Variants of a minibinder against a fungal glutaredoxin domain-containing protein

Target, a glutaredoxin domain-containing protein from fungi: MGQSVEEKVDSLIKNNKVVIFSKSYCPYCSATKNLFKQLGVEAVVLELDQIDDGAAIQDYLQKKTGQRTVPNVFVAQQHVGGNSDVQAANSNGSLEKLLA

Starting minibinder: NLSKEEFDALSIEQQEEYNYQREAAAFAANLTRQTALEWRAKFRRALKKADNPEARRMLTDMLEAIEKFLAQ

Computed backbone of the complex, before any changes:
Amino acid sequence: MGQSVEEKVDSLIKNNKVVIFSKSYCPYCSATKNLFKQLGVEAVVLELDQIDDGAAIQDYLQKKTGQRTVPNVFVAQQHVGGNSDVQAANSNGSLEKLLA
Amino acid sequence: NLSKEEFDALSIEQQEEYNYQREAAAFAANLTRQTALEWRAKFRRALKKADNPEARRMLTDMLEAIEKFLAQ
Repeated sequence: MGQSVEEKVDSLIKNNKVVIFSKSYCPYCSATKNLFKQLGVEAVVLELDQIDDGAAIQDYLQKKTGQRTVPNVFVAQQHVGGNSDVQAANSNGSLEKLLA
Repeated sequence: NLSKEEFDALSIEQQEEYNYQREAAAFAANLTRQTALEWRAKFRRALKKADNPEARRMLTDMLEAIEKFLAQ
């Protein structure tokens, strides 16, 4: 018996400060990972193209947040969005506030 | 840029395309020489292995953006 997709996703978000739902080939995901690396912040990354339930996780994320695309980023249990949203949040100071 | 009302009025397919273009523009705007060189190598390798249309489109578009950046 394994965790449902909902339990797996919700647990990752609950238990980790930064979660990035990603695909290993995605350039936007690479940019997002790089931002957190530059900030010295550890991010939990789940590579959806490398796991069997990746598509089901994307479907659940669409239901949960309205966003199916990657990167799909959560910080401090809040949905930040994609790479453009994370970059904007960094520029305007709200990302730093969430990470504090 | 679209307002929330304008975005919400788009079909799901149109919303995905809008987000794709927005992400592509943000990627290009945030390139540095270091990331462009590192990601070029990574994405060239990934493109050789890519067999689905989404992956091939993303990698092709981003490699083009990287090459334009490095040619400056």

All structures were computed, and every verdict on binding came from a prediction, not a measurement.

Variant 1. Introduced into the starting binder, E23L was a predicted setback for binding. E23, on binder helix 2, had rested against target Y28, G82, N83 and S84, hydrogen bonding to the backbone of the last two and to the S84 side chain. Leucine's side chain cannot form such bonds, which may explain why no reliable binding pose emerged. The starting design remained the baseline.

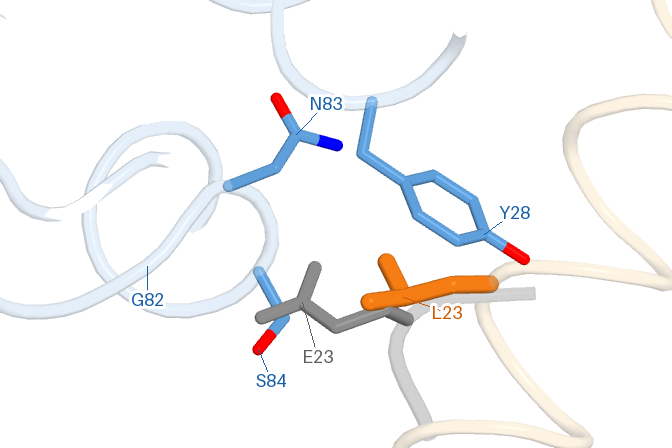
E23L near target Y28, G82, N83 and S84, with the old side chain in gray, the new one in orange and target residues in blue. Dashes in these pictures mark polar contacts in a single prediction; the text counts only contacts that most of the models share.

Variant 2. The binder bearing A24L was predicted to engage the target about as tightly as the baseline. Alanine on helix 2 had sat against target Y28, whereas leucine only grazed the ring, and binder K42 lost its hydrogen bond to target S30. The extra bulk apparently added no useful packing, and the swap was dropped.

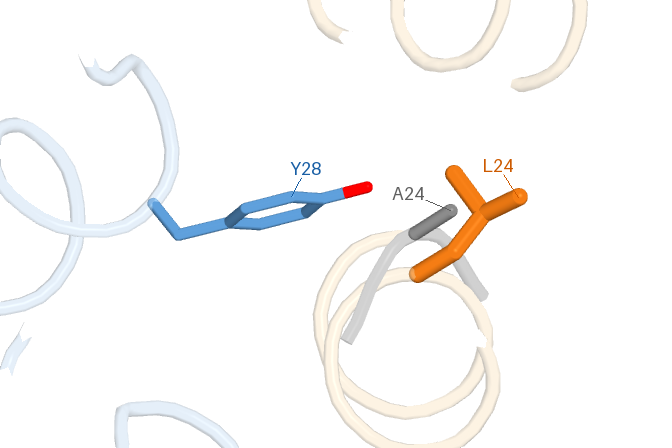
A24L beside target Y28.

Variant 3. When N30M was modeled, the stability of the complex was essentially unaffected. Both side chains reached target Q87 from helix 2. Binder E16 gained a salt bridge to target R68, while binder Y20, A26 and W39 lost packing against target Y28, S84 and N34, respectively. These shifts may have offset one another, and N30 stayed.

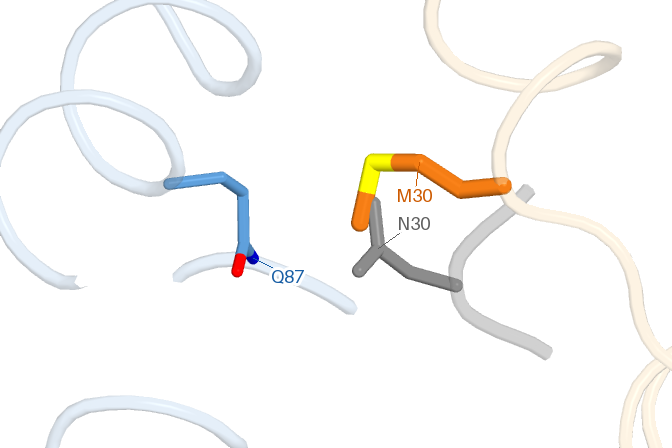
N30M beside target Q87.

Variant 4. Placed in the baseline, E23I set predicted binding back. As with leucine, the binder could not be positioned with confidence. Two differently shaped hydrophobic residues had now fared poorly here, suggesting that the backbone of target N83 and S84 needed a polar partner. The swap was discarded.

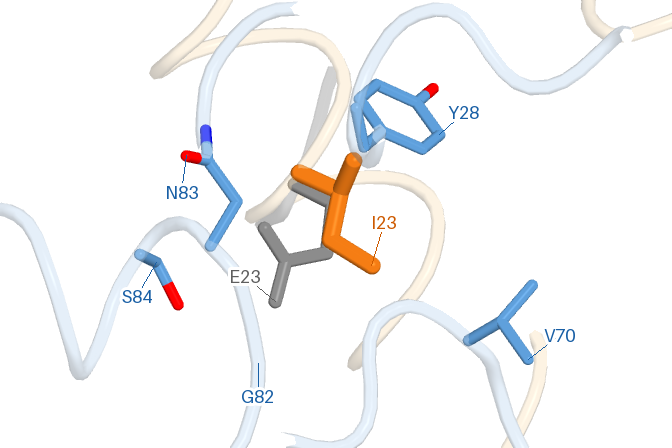
E23I laid onto the baseline's pose, with target Y28, V70, G82, N83 and S84.

Variant 5. The binder carrying A55Y was expected to hold the target less tightly than the baseline. A55, on helix 4, had lain against target Y25, and the variant gave no dependable pose. A tyrosine ring probably needed more room than this spot offered, so alanine was retained.

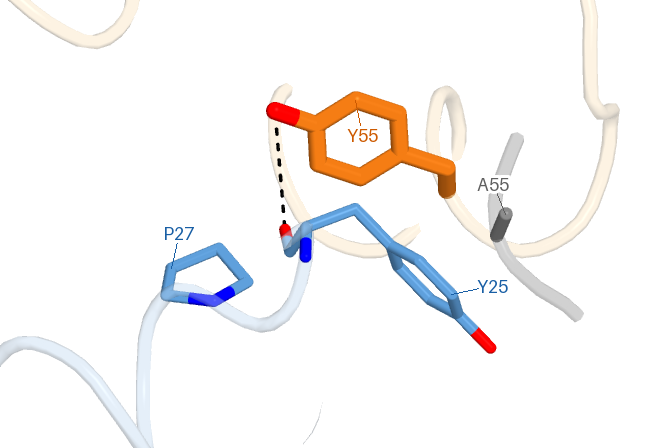
A55Y with target Y25 and P27.

Variant 6. When E23D was modeled, the complex was greatly stabilized. Aspartate kept the hydrogen bonds to the backbone of target N83 and S84 and added one from its own backbone to N83. It gave up the bond to the S84 side chain but no longer sat close to the negative charge of target D85. Nearby, binder N19 and Y20 gained hydrogen bonds to target T69 and Y28, respectively. The shorter acid plausibly eased repulsion and let helix 2 seat better. This variant became the baseline.

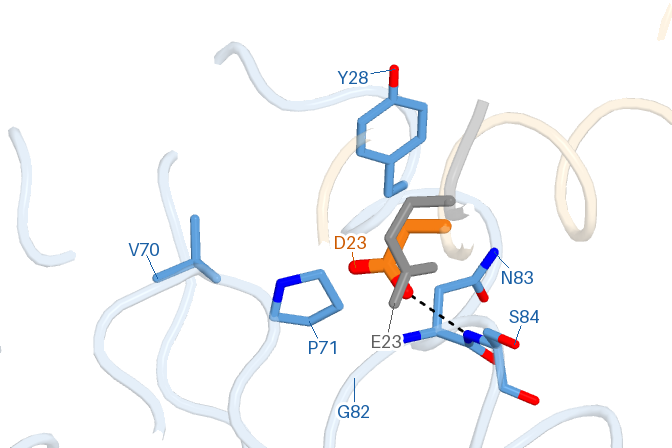
E23D among target Y28, V70, P71, G82, N83 and S84.

Variant 7. Introduced into this new baseline, A55E was a large setback for predicted binding. Glutamate still lay against target Y25, and binder D23 gained a hydrogen bond to target S84. However, binder N19 lost its bond to target T69, and binder D23 and W39 lost packing against target G82 and S30. As with tyrosine, size seemed the likely problem, here disturbing distant contacts. A55 stayed.

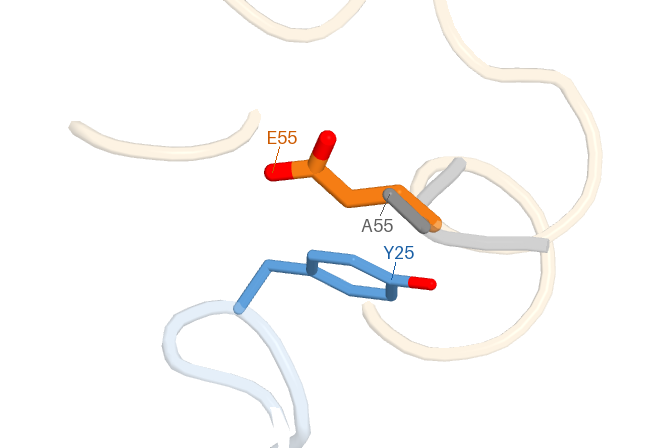
A55E beside target Y25.

Variant 8. The binder bearing F27E was predicted to engage the target far less tightly than the baseline. F27, on helix 2, had covered target P27, Y28 and A31, and with glutamate no trustworthy pose was found. The swap presumably removed hydrophobic packing while setting a charge against a largely nonpolar patch. It was dropped.

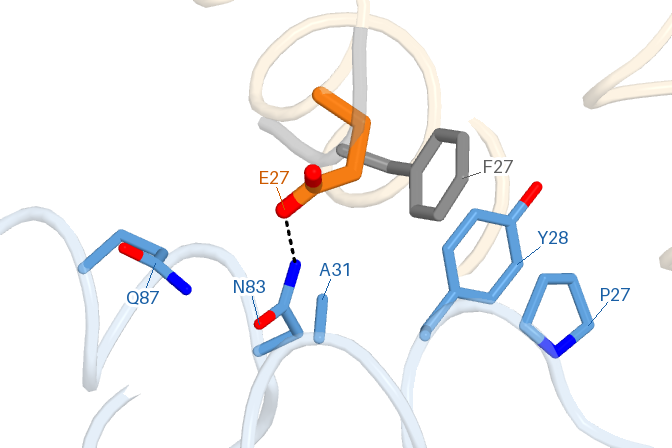
F27E with target P27, Y28, A31, N83 and Q87.

Variant 9. With I12V modeled, the complex was about as stable as before. Isoleucine, early in helix 2, had leaned on target Q62, which the shorter valine hardly reached. The hydrogen bond from binder N19 to target T69 also disappeared, so neither contact seemed decisive. The baseline kept I12.

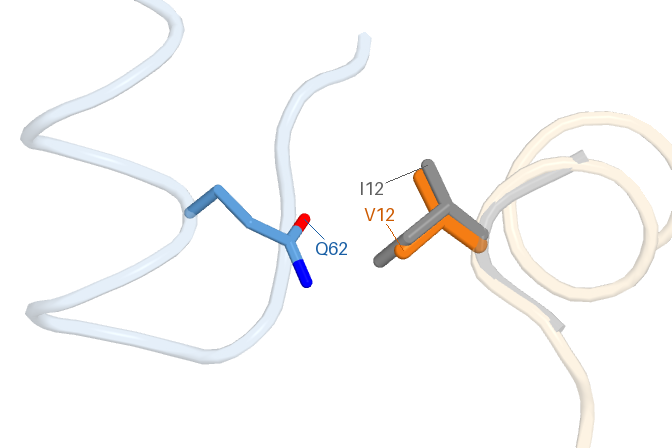
I12V beside target Q62.

Variant 10. Introduced into the binder, W39F was a major computed setback for binding. Tryptophan on helix 3 had spanned target S30, A31 and N34. Phenylalanine reached only the first two, and binder F27 lost its contact with target P27. The larger indole was probably needed to cover this stretch of target helix, and it was retained.

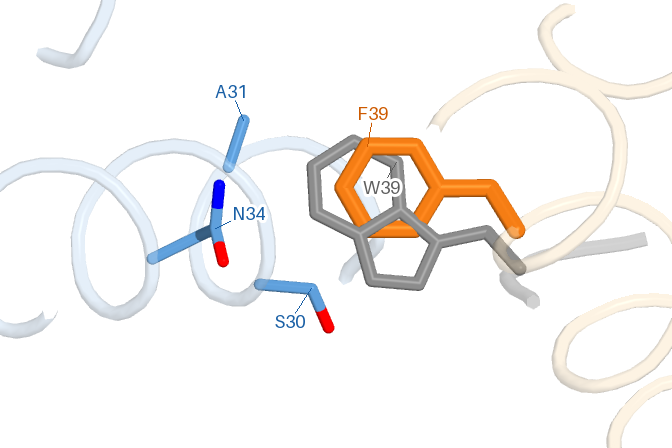
W39F with target S30, A31 and N34.

Variant 11. The binder carrying N19E was expected to grip the target much less tightly than the baseline. Glutamate on helix 2 still touched target T69 but lacked asparagine's hydrogen bond to it, and brought a negative charge near target D85. Binder E16 gained packing against target R68. Since I12V had lost the same bond without a clear penalty, repulsion was the likelier cause. N19 stayed.

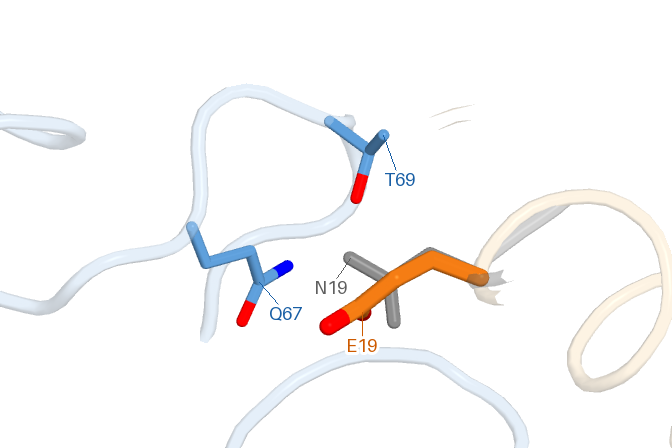
N19E with target Q67 and T69.

Variant 12. When M62W was modeled, the complex was strongly destabilized. Methionine on helix 4 had fitted against target P27 and Y28, while the tryptophan variant could not be placed reliably. Its rigid, bulky ring may have crowded that surface, and the swap was set aside.

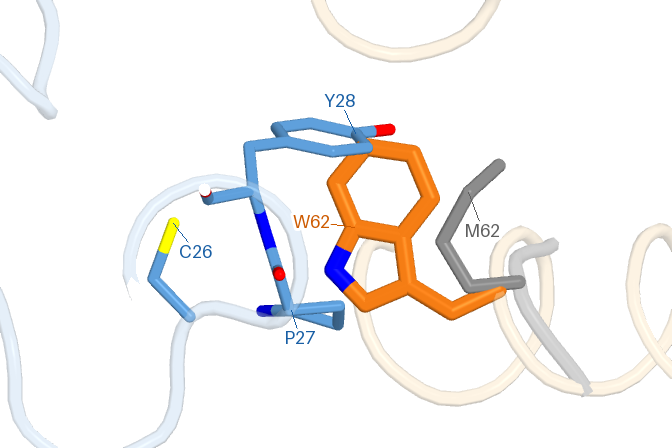
M62W laid onto the baseline's pose, with target C26, P27 and Y28.

Variant 13. Placed in the baseline, F7N was a roughly neutral change for predicted binding. F7, on helix 1, had only brushed target G66, and asparagine made no lasting contact with the target. There was apparently little to lose, and the baseline stood.

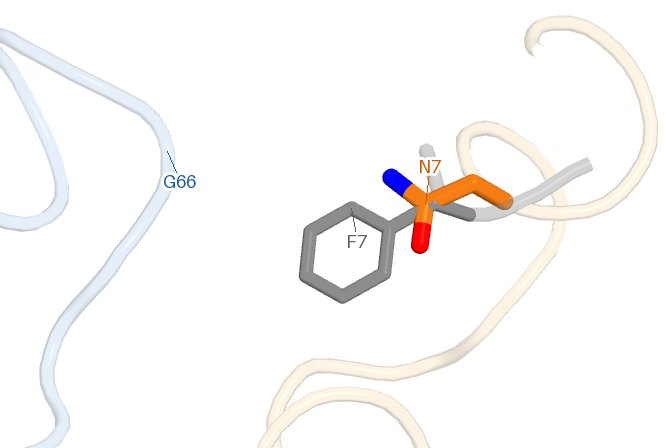
F7N near target G66.

Variant 14. The binder bearing F7Y was predicted to engage the target more tightly than the baseline. Tyrosine turned the glancing contact with target G66 into a hydrogen bond to its backbone. The ring probably carried the hydroxyl out to a loop that asparagine, though also polar, was too short to reach. F7Y joined E23D in the baseline.

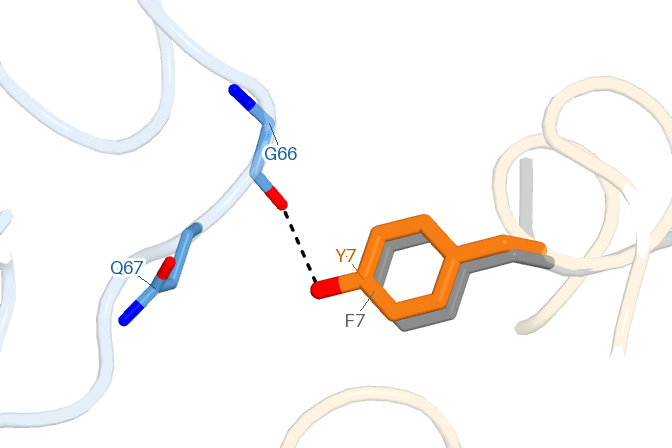
F7Y near target G66 and Q67.

Variant 15. When M62A was modeled, the complex was stabilized. Alanine kept the contact with target P27 but lost the one with Y28, as did binder M58, while binder E16 gained packing against target R68. The contacts alone did not explain the gain, though together with M62W it suggested that a small residue let helix 4 settle more easily. The swap was carried forward.

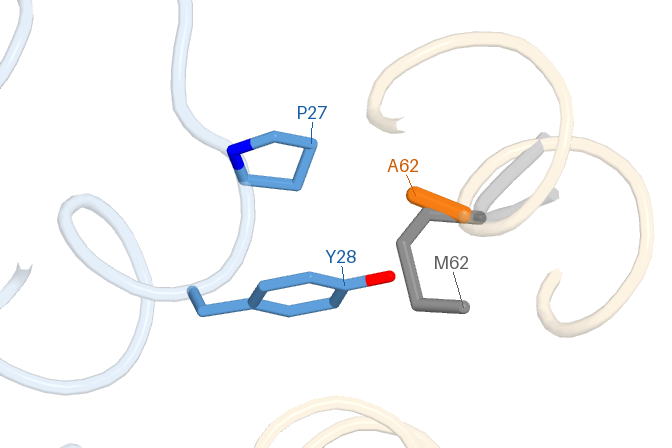
M62A with target P27 and Y28.

Variant 16. Introduced into the updated baseline, A26Q made little difference to computed binding. Glutamine on helix 2 kept alanine's contact with target S84 and extended to Q87. Meanwhile, binder N30 and F27 lost touch with target Q87 and A31, and the backbone of binder D23 lost its bond to target N83. The gain seemed to be cancelled by the losses, and A26 stayed.

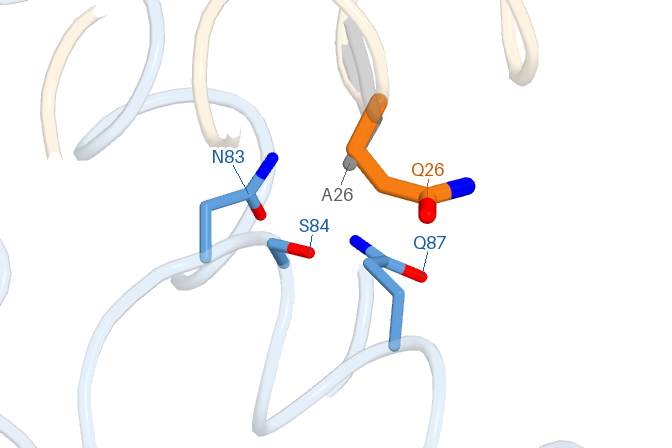
A26Q with target N83, S84 and Q87.

Variant 17. The binder carrying E54D was expected to hold the target about as tightly as the baseline. E54, on helix 4, had formed a salt bridge with target K23 and both bonded to and lain against target Y25. Aspartate merely skimmed Y25. The contacts did not explain why this cost so little, although exposed polar pairs often contribute modestly because water competes for them. The swap was not kept.

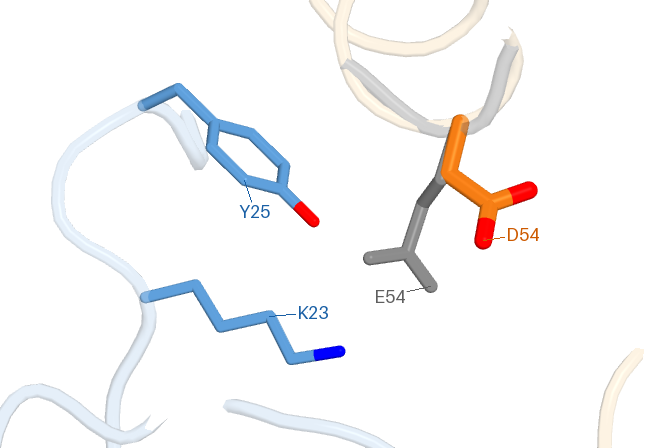
E54D with target K23 and Y25.

The best design overall combined F7Y, E23D and M62A, and was predicted to bind far better than the start, with a confidently modeled interface.

Final sequence: NLSKEEYDALSIEQQEEYNYQRDAAAFAANLTRQTALEWRAKFRRALKKADNPEARRMLTDALEAIEKFLAQ

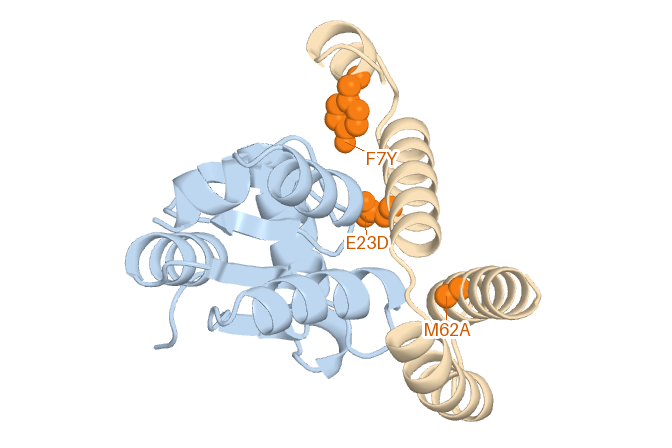
The whole final complex, with the target in pale blue, the binder in pale orange and the side chains that differ from the start as orange spheres.

Against this target, the predictions favored a short acid at binder position 23, able to hydrogen bond to the backbone of target N83 and S84 while staying clear of D85. They also favored large aromatics along the target helix, with binder F27 over target P27, Y28 and A31, and binder W39 across target S30, A31 and N34. Alanine was the best residue tried at binder positions 55 and 62, facing target Y25 and P27, and tyrosine at binder position 7 supplied a hydrogen bond to the backbone of target G66. The swaps tried at binder positions 12, 24, 26, 30 and 54 mattered little.

The predictions argued against aliphatic residues at binder position 23, bulk at 55 or 62, a smaller ring at 39, an acid at 27, and glutamate at 19 or 23, where its charge approached target D85.